Mutations in an antibody Fv against a bacterial metallo-beta-lactamase domain-containing protein

The target, a bacterial metallo-beta-lactamase domain-containing protein: MSFSLTEAPGHTAGCVLLGVDYGGHPTINRLVFAGDVVFAGSVGRTDLPGGSPAQMKTTLRDVVLELSDSSALLPGHGEQTTMAEQRANNPYLQPGFLRN

The starting Fv, numbered sequentially along each chain: VH: QVQLVQSGAEVKKPGSSVKVSCKASGGSLSSMVIGWVRQAPGQGLEWVGSVIAYKGTTNYARKFQGRVTITADKSSNIAYMELTSLRFEDTAVYYCARESYFYYGSGGTPTPRFMYVWGQGTTVTVSS VL: QSALTQPPSASGSPGQSVTISCTGTYNNIGNGNPVSWYQQHAGKVPKLMIFEDNVRPSGVPDRFSGSKSGNTASLTVSGLQAEDEADYYCSSYDGSLDHLVFGGGTKLTVL

Backbone model:
Amino acid sequence: MSFSLTEAPGHTAGCVLLGVDYGGHPTINRLVFAGDVVFAGSVGRTDLPGGSPAQMKTTLRDVVLELSDSSALLPGHGEQTTMAEQRANNPYLQPGFLRN
Amino acid sequence: QVQLVQSGAEVKKPGSSVKVSCKASGGSLSSMVIGWVRQAPGQGLEWVGSVIAYKGTTNYARKFQGRVTITADKSSNIAYMELTSLRFEDTAVYYCARESYFYYGSGGTPTPRFMYVWGQGTTVTVSS
Amino acid sequence: QSALTQPPSASGSPGQSVTISCTGTYNNIGNGNPVSWYQQHAGKVPKLMIFEDNVRPSGVPDRFSGSKSGNTASLTVSGLQAEDEADYYCSSYDGSLDHLVFGGGTKLTVL
Repeated sequence: MSFSLTEAPGHTAGCVLLGVDYGGHPTINRLVFAGDVVFAGSVGRTDLPGGSPAQMKTTLRDVVLELSDSSALLPGHGEQTTMAEQRANNPYLQPGFLRN
Repeated sequence: QVQLVQSGAEVKKPGSSVKVSCKASGGSLSSMVIGWVRQAPGQGLEWVGSVIAYKGTTNYARKFQGRVTITADKSSNIAYMELTSLRFEDTAVYYCARESYFYYGSGGTPTPRFMYVWGQGTTVTVSS
Repeated sequence: QSALTQPPSASGSPGQSVTISCTGTYNNIGNGNPVSWYQQHAGKVPKLMIFEDNVRPSGVPDRFSGSKSGNTASLTVSGLQAEDEADYYCSSYDGSLDHLVFGGGTKLTVL
């Protein structure tokens, strides 16, 4: 069993992802509690006090996109999703938005 | 990839109702917000309403309030838009599309940003 | 009346640049709400060209660009090509209506 806590600033400077190994599903092997970092089809808002669009893009590129496709994402709002679905379909995870 | 496929063209009489379906594939409807937009012949795009599928929460443009019902059937992966008391001016192509939303902490109301992944459209003709 | 005002038409010759404006109010664009742009060829479905004011989705050519200042957004098509002939719509969230609104559309003609 593996547990991780990863800094994921962007929505706030203090946002984190909490990951834990999961054995209760045939295709999902990790649960990631995503808070207000990434949602189904969206990402956390960065234009409120304490947010940073630049930090969010770095987080999405360097942290979120490094999650395996076998990860379930449990966001702070909305329905759970998978990293496979979000990598394929989330507009904020595409090159056009991330700009390197 | 998510795709949205809509039901076929409908010809309806004034005063009747139409129910247009929008089937999602390549993703779970429960993770989507489905918006509906119509376009009368030769006219622009007009927002009709939306449903936040996992909650069933709807929002309708004022001019359709009372005549439109938008639903999501998560088990079949199909969203529906039903428009009642049809008038000649309801003749249009009706599109479904996935809406992206802002989310604001716990308990906040999400707000829409843009529409991506469009269905192919359903022509509804109201004719006597 | 559209909540967002666009010119009804615009035109340019191949290779030129054309800019389409979208003027809103303090309830939508003027409140800082993001603008998206949609291209629609005759008889076809709308296609998202720009979101978040200036971001191109995958597959949209880099000759399409977006900008926003105050309550006016702009779509610029540079290096104009025949296939750019289409209707273009802007959209933004309107806080007083509590939903997305669209501009009236601009018919872009390539001469």

All structures and binding effects described here are computed, and none has been measured.

Variant 1. VH F102Q, in CDR-H3, is predicted to leave binding about the same as in the starting design, our first reference. The phenylalanine packs against target R45. Glutamine keeps that contact and adds a hydrogen bond to the backbone of target V43, so the new bond may simply make up for the lost aromatic surface. The reference keeps F102.

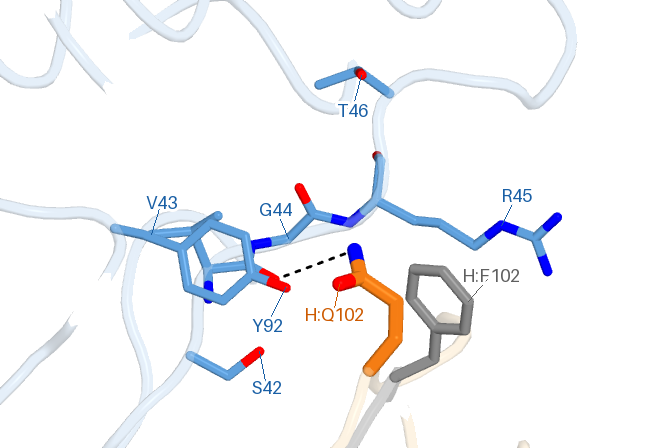
VH F102Q near target V43 and R45, with the old side chain in gray, the new one in orange and target residues in blue. These views use one predicted model apiece and draw its polar contacts as dashes; the text counts only contacts that most of the models share.

Variant 2. VH Y54P+Y104E is predicted to weaken binding. In the reference, Y54 of CDR-H2 lies against target G78 and E79 and hydrogen-bonds to the G78 backbone, while Y104 of CDR-H3 rests on target R45. The double mutant cannot be placed reliably on the target. Two aromatic contacts are removed at once, so neither mutation can be blamed alone, and the pair is dropped.

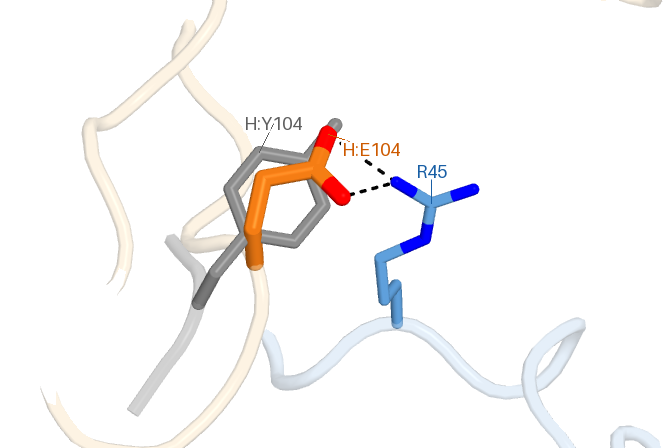
VH Y104E beside target R45.

Variant 3. With VH F102Y, the calculation finds no appreciable change. Tyrosine adds a hydroxyl to the ring that meets target R45 and could in principle pack in the same way, but the modelled binding mode is too uncertain to confirm this. The reference stays as it is.

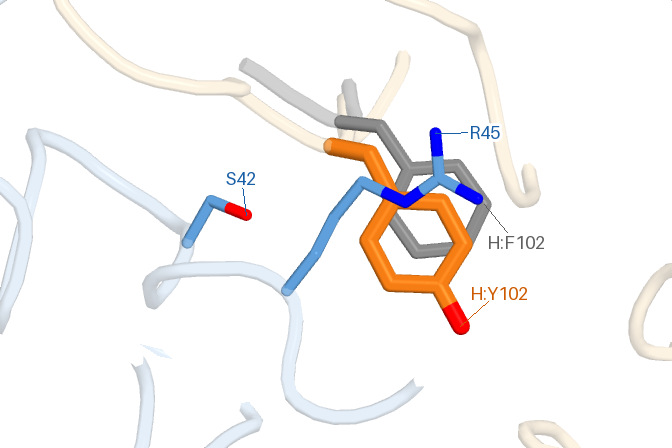
VH F102Y with target S42 and R45.

Variant 4. VH R98S, at the base of CDR-H3, is disfavored by the calculation. The arginine only grazes target A40, G41 and N89, and the serine variant has no dependable pose, so direct contacts explain little. An arginine here often braces the loop in antibodies, and serine may be too short for that job. R98 is retained.

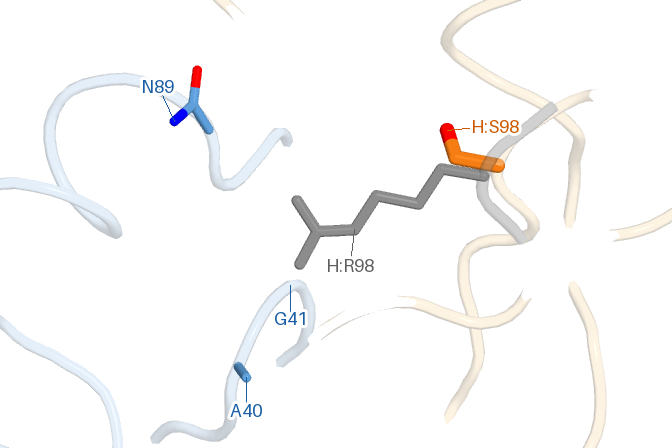
VH R98S near target A40, G41 and N89.

Variant 5. VH Y101P, in CDR-H3, is predicted to strengthen binding greatly. The tyrosine's main contact is a hydrogen bond from its backbone to target S42. Proline preserves this bond and also packs against S42. Because its ring restricts the backbone, it may hold the loop in a shape that suits the target. Elsewhere, VH Q1 gains a hydrogen bond to the backbone of target A88, and VH Y104 stops packing on target R45. This variant becomes the reference.

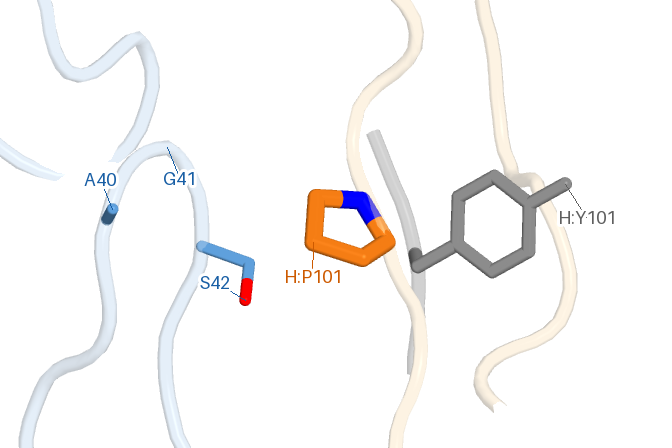
VH Y101P alongside target A40, G41 and S42.

Variant 6. VH Y116F + VL R56Q is expected to enhance affinity. At the end of CDR-H3, phenylalanine rests on target P91 just as tyrosine does, suggesting that the hydroxyl is dispensable. In CDR-L2, R56 brushes target G96, F97 and N100, whereas glutamine brushes only G96. Nearby, VL V55 now packs on target G96 and VL S58 hydrogen-bonds to target Q94, while VH S31 loses its hydrogen bond to target E85. A closer fit of CDR-L2 may contribute, though the two mutations cannot be credited separately. Both enter the reference.

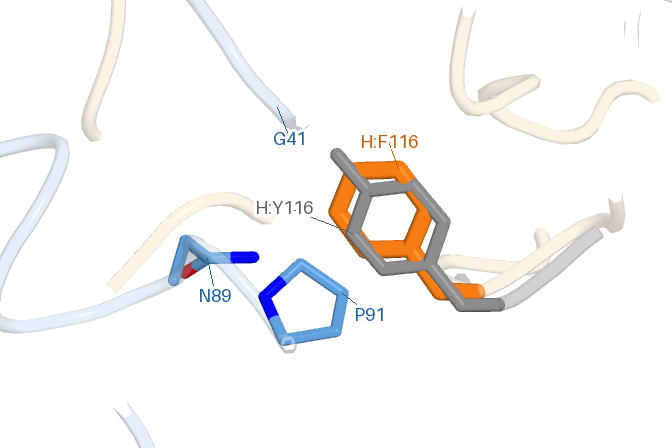
VH Y116F with target G41, N89 and P91.

Variant 7. VH S100D is predicted to destabilize the complex severely. This CDR-H3 serine hydrogen-bonds to the backbone of target G41, and with aspartate no trustworthy pose emerges. A larger, charged group probably fits poorly so close to the target's main chain, and unlike a hydroxyl it cannot normally donate a hydrogen bond. The serine stays.

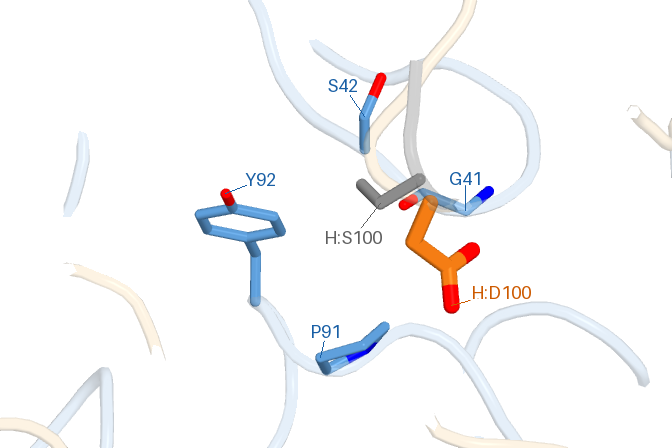
VH S100D, laid onto the earlier design's pose, with target G41, S42, P91 and Y92.

Variant 8. The CDR-L2 double mutant VL V55P+S58R is predicted to bind more tightly. Valine packs on target G96 and F97, and proline keeps only the F97 contact. At position 58, serine makes a hydrogen bond to target Q94. Arginine bonds to Q94 through its backbone, packs against it, and reaches the backbone of target A88 with another hydrogen bond. The longer reach of arginine and the stiffness of proline could both help, but neither is tested alone. The pair is carried forward.

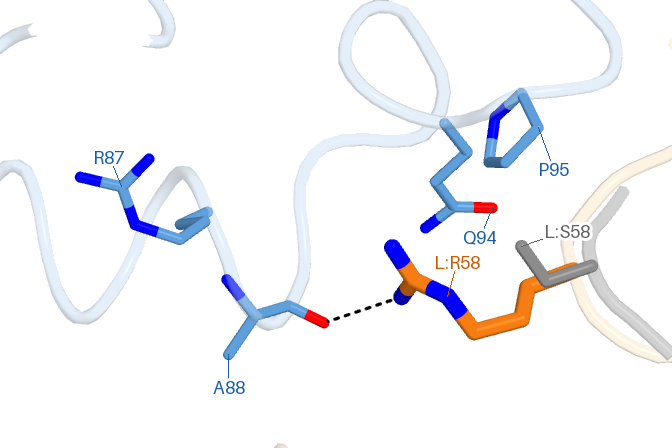
VL S58R among target R87, A88, Q94 and P95.

Variant 9. VH Y103K+Y104F, in CDR-H3, is strongly disfavored by the calculation. In the current reference, Y103 packs against target F39 and H77, and the backbone of Y104 hydrogen-bonds to target R45. The variant's position on the target is uncertain. Trading a flat ring for a flexible, charged lysine looks like the more disruptive change, since phenylalanine could still supply a backbone bond, but this is an inference. Neither mutation is kept.

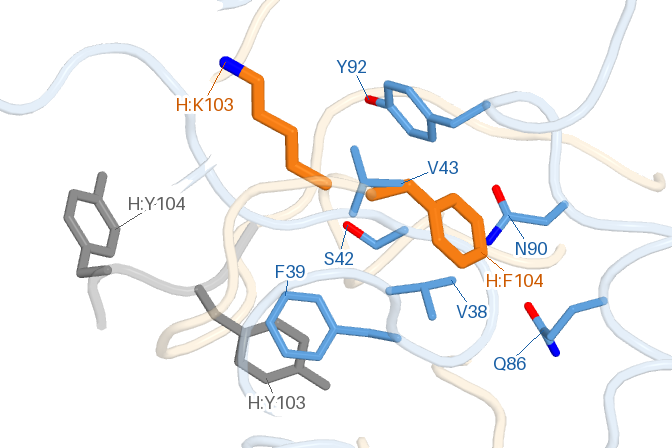
VH Y103K+Y104F, laid onto the earlier design's pose, with target residues including F39, S42, V43 and Y92.

Variant 10. VH T111V is expected to reduce affinity sharply. Neither threonine nor valine at this CDR-H3 position touches the target consistently. The visible change is at VH Y104, which trades its backbone hydrogen bond to target R45 for packing against that residue. The threonine hydroxyl may help shape the loop, although the contacts alone do not account for so large a loss. The reference keeps T111.

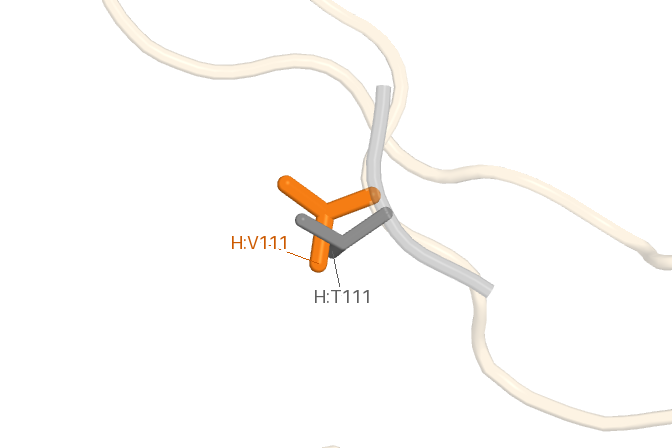
VH T111V, with no target residue close enough to be drawn.

Variant 11. VH Y104E, now on its own, is predicted to stabilize the complex. Glutamate keeps the same backbone hydrogen bond to target R45 as tyrosine. A negative charge near that arginine is plausibly helpful, though no salt bridge appears in the model. The predicted loss in variant 2 may therefore have come from VH Y54P, or from the earlier background, in which Y104 still packed on R45. E104 joins the reference.

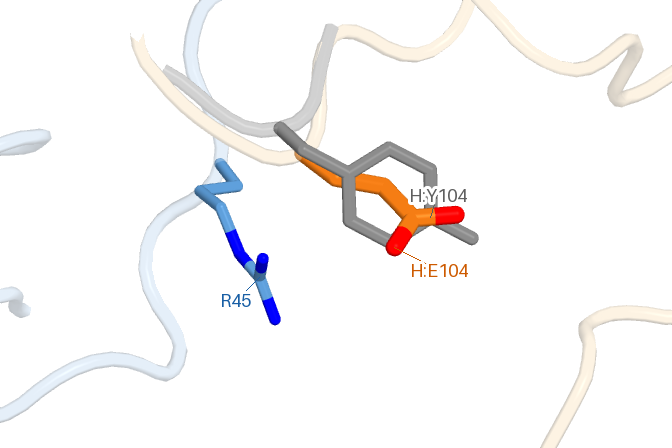
VH Y104E next to target R45.

Variant 12. VH S31T, in CDR-H1, makes little difference to predicted binding. Serine lightly touches target A40, E79 and Q80, and threonine extends this loose contact to T81. The extra methyl group seems to find room without anything to grip, and it is not adopted.

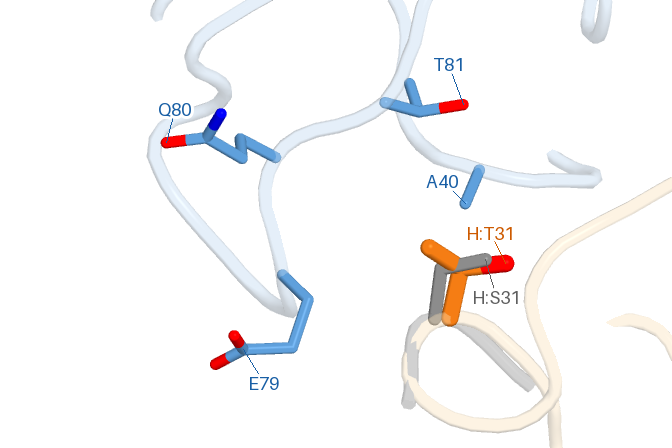
VH S31T near target A40, E79, Q80 and T81.

Variant 13. The calculation is essentially indifferent to VH S30Q, also in CDR-H1. Serine hardly reaches target E79, whereas glutamine packs against it and forms a hydrogen bond. At the edge of an interface, such a bond may only replace bonds to water while restraining a flexible side chain. The reference is unchanged.

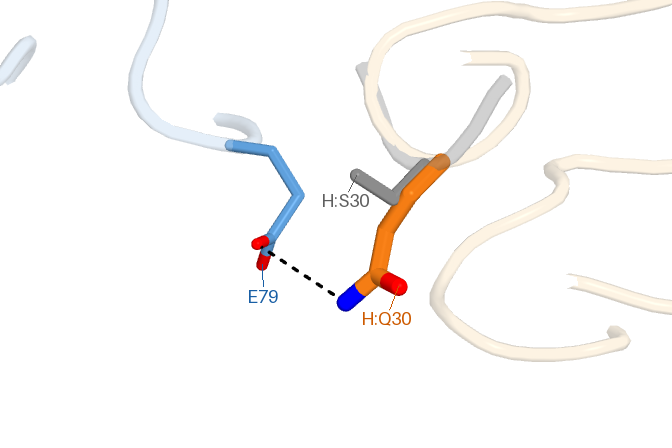
VH S30Q beside target E79.

Variant 14. VH Y103D is predicted to bind far more weakly. In place of the ring's packing on target F39 and H77, aspartate makes only glancing contact with target F39, V43, G44 and R45. The neighboring VH E104 also loses its backbone hydrogen bond to R45. This single mutation suggests that Y103 both covers a ring-lined patch and steadies the adjacent loop, which a short, charged side chain cannot do. Y103 is retained.

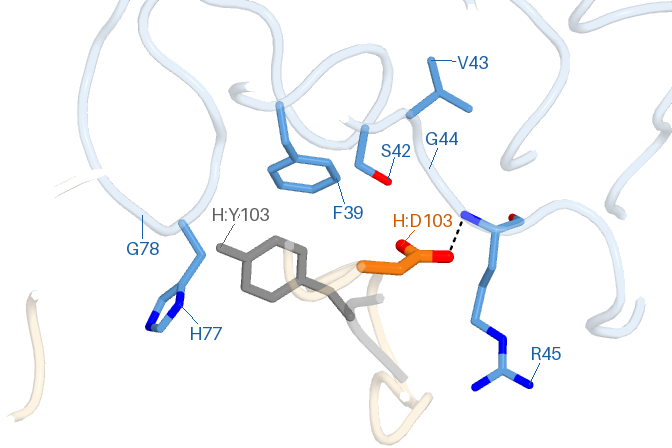
VH Y103D with target residues including F39, V43, G44, R45 and H77.

Variant 15. For VH F102D+Y103L, the calculation predicts much weaker binding. The mutations remove the ring on target R45 and the ring on target F39 and H77, and no reliable pose remains. Leucine is hydrophobic but lacks tyrosine's flat face and reach. That fits the other results at position 103, although aspartate at 102 may share the blame. Both mutations are discarded.

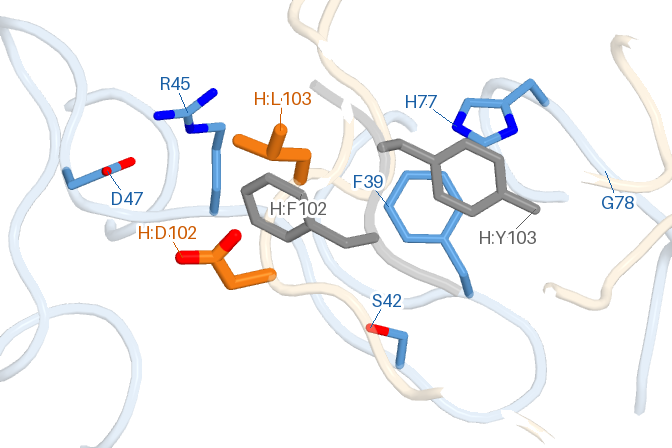
VH F102D+Y103L with target residues including F39, R45, D47 and H77.

Variant 16. VH F116L is predicted to weaken binding substantially. Phenylalanine packs on target P91, while the leucine variant cannot be positioned with confidence. Aromatic faces stack well against proline rings, and both tyrosine and phenylalanine make this contact, so hydrophobicity alone appears insufficient. F116 stays.

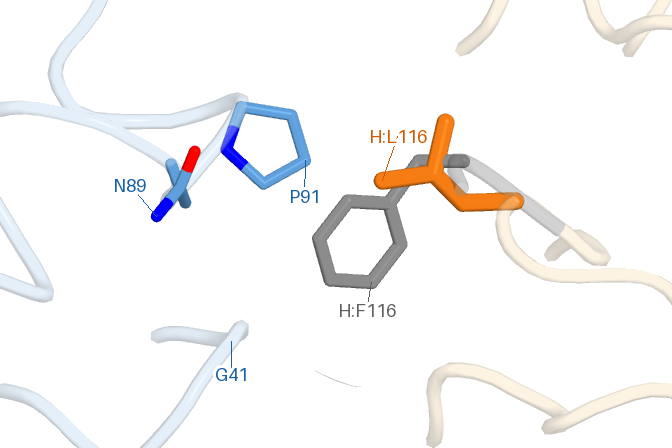
VH F116L near target G41, N89 and P91.

The best design overall is variant 11, which carries VH Y101P+Y104E+Y116F and VL V55P+R56Q+S58R. Its interface is modelled with confidence, and it is predicted to bind much more tightly than the starting Fv.

Its sequence: VH: QVQLVQSGAEVKKPGSSVKVSCKASGGSLSSMVIGWVRQAPGQGLEWVGSVIAYKGTTNYARKFQGRVTITADKSSNIAYMELTSLRFEDTAVYYCARESPFYEGSGGTPTPRFMFVWGQGTTVTVSS VL: QSALTQPPSASGSPGQSVTISCTGTYNNIGNGNPVSWYQQHAGKVPKLMIFEDNPQPRGVPDRFSGSKSGNTASLTVSGLQAEDEADYYCSSYDGSLDHLVFGGGTKLTVL

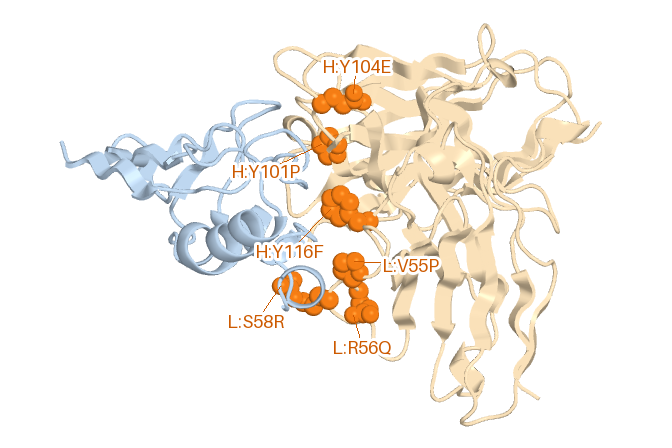
The whole final complex, with the target in pale blue, the binder in pale orange and side chains that differ from the start as orange spheres.

Against this target, the predictions favor a well-shaped CDR-H3 lying along the loop that holds target F39 to S42 and R45. They favor a small hydroxyl at VH 100 for the target G41 backbone, proline at VH 101 against S42, tyrosine at VH 103 on F39 and H77, and glutamate at VH 104 near R45. VH 102, also on R45, accepts phenylalanine, tyrosine or glutamine. VH Y54 adds packing on target G78 and E79.

On the patch formed by target P91, Y92 and F97, the predictions favor rings: VH F114 and F116, and VL F51 and P55. Hydrogen bonds surround this patch in the final model, joining VH V2 to target N89, VL E52 to Y92, VL Q56 to R99, and VL R58 to A88 and Q94. The VL mutations are supported only in the pairs in which they were tested.

The calculations argue against giving up the aromatic rings at VH 103 and 116, placing aspartate at VH 100, or replacing VH R98 and T111 merely because they make little contact with the target. Extra contacts from VH 30 and 31 bring no clear predicted benefit.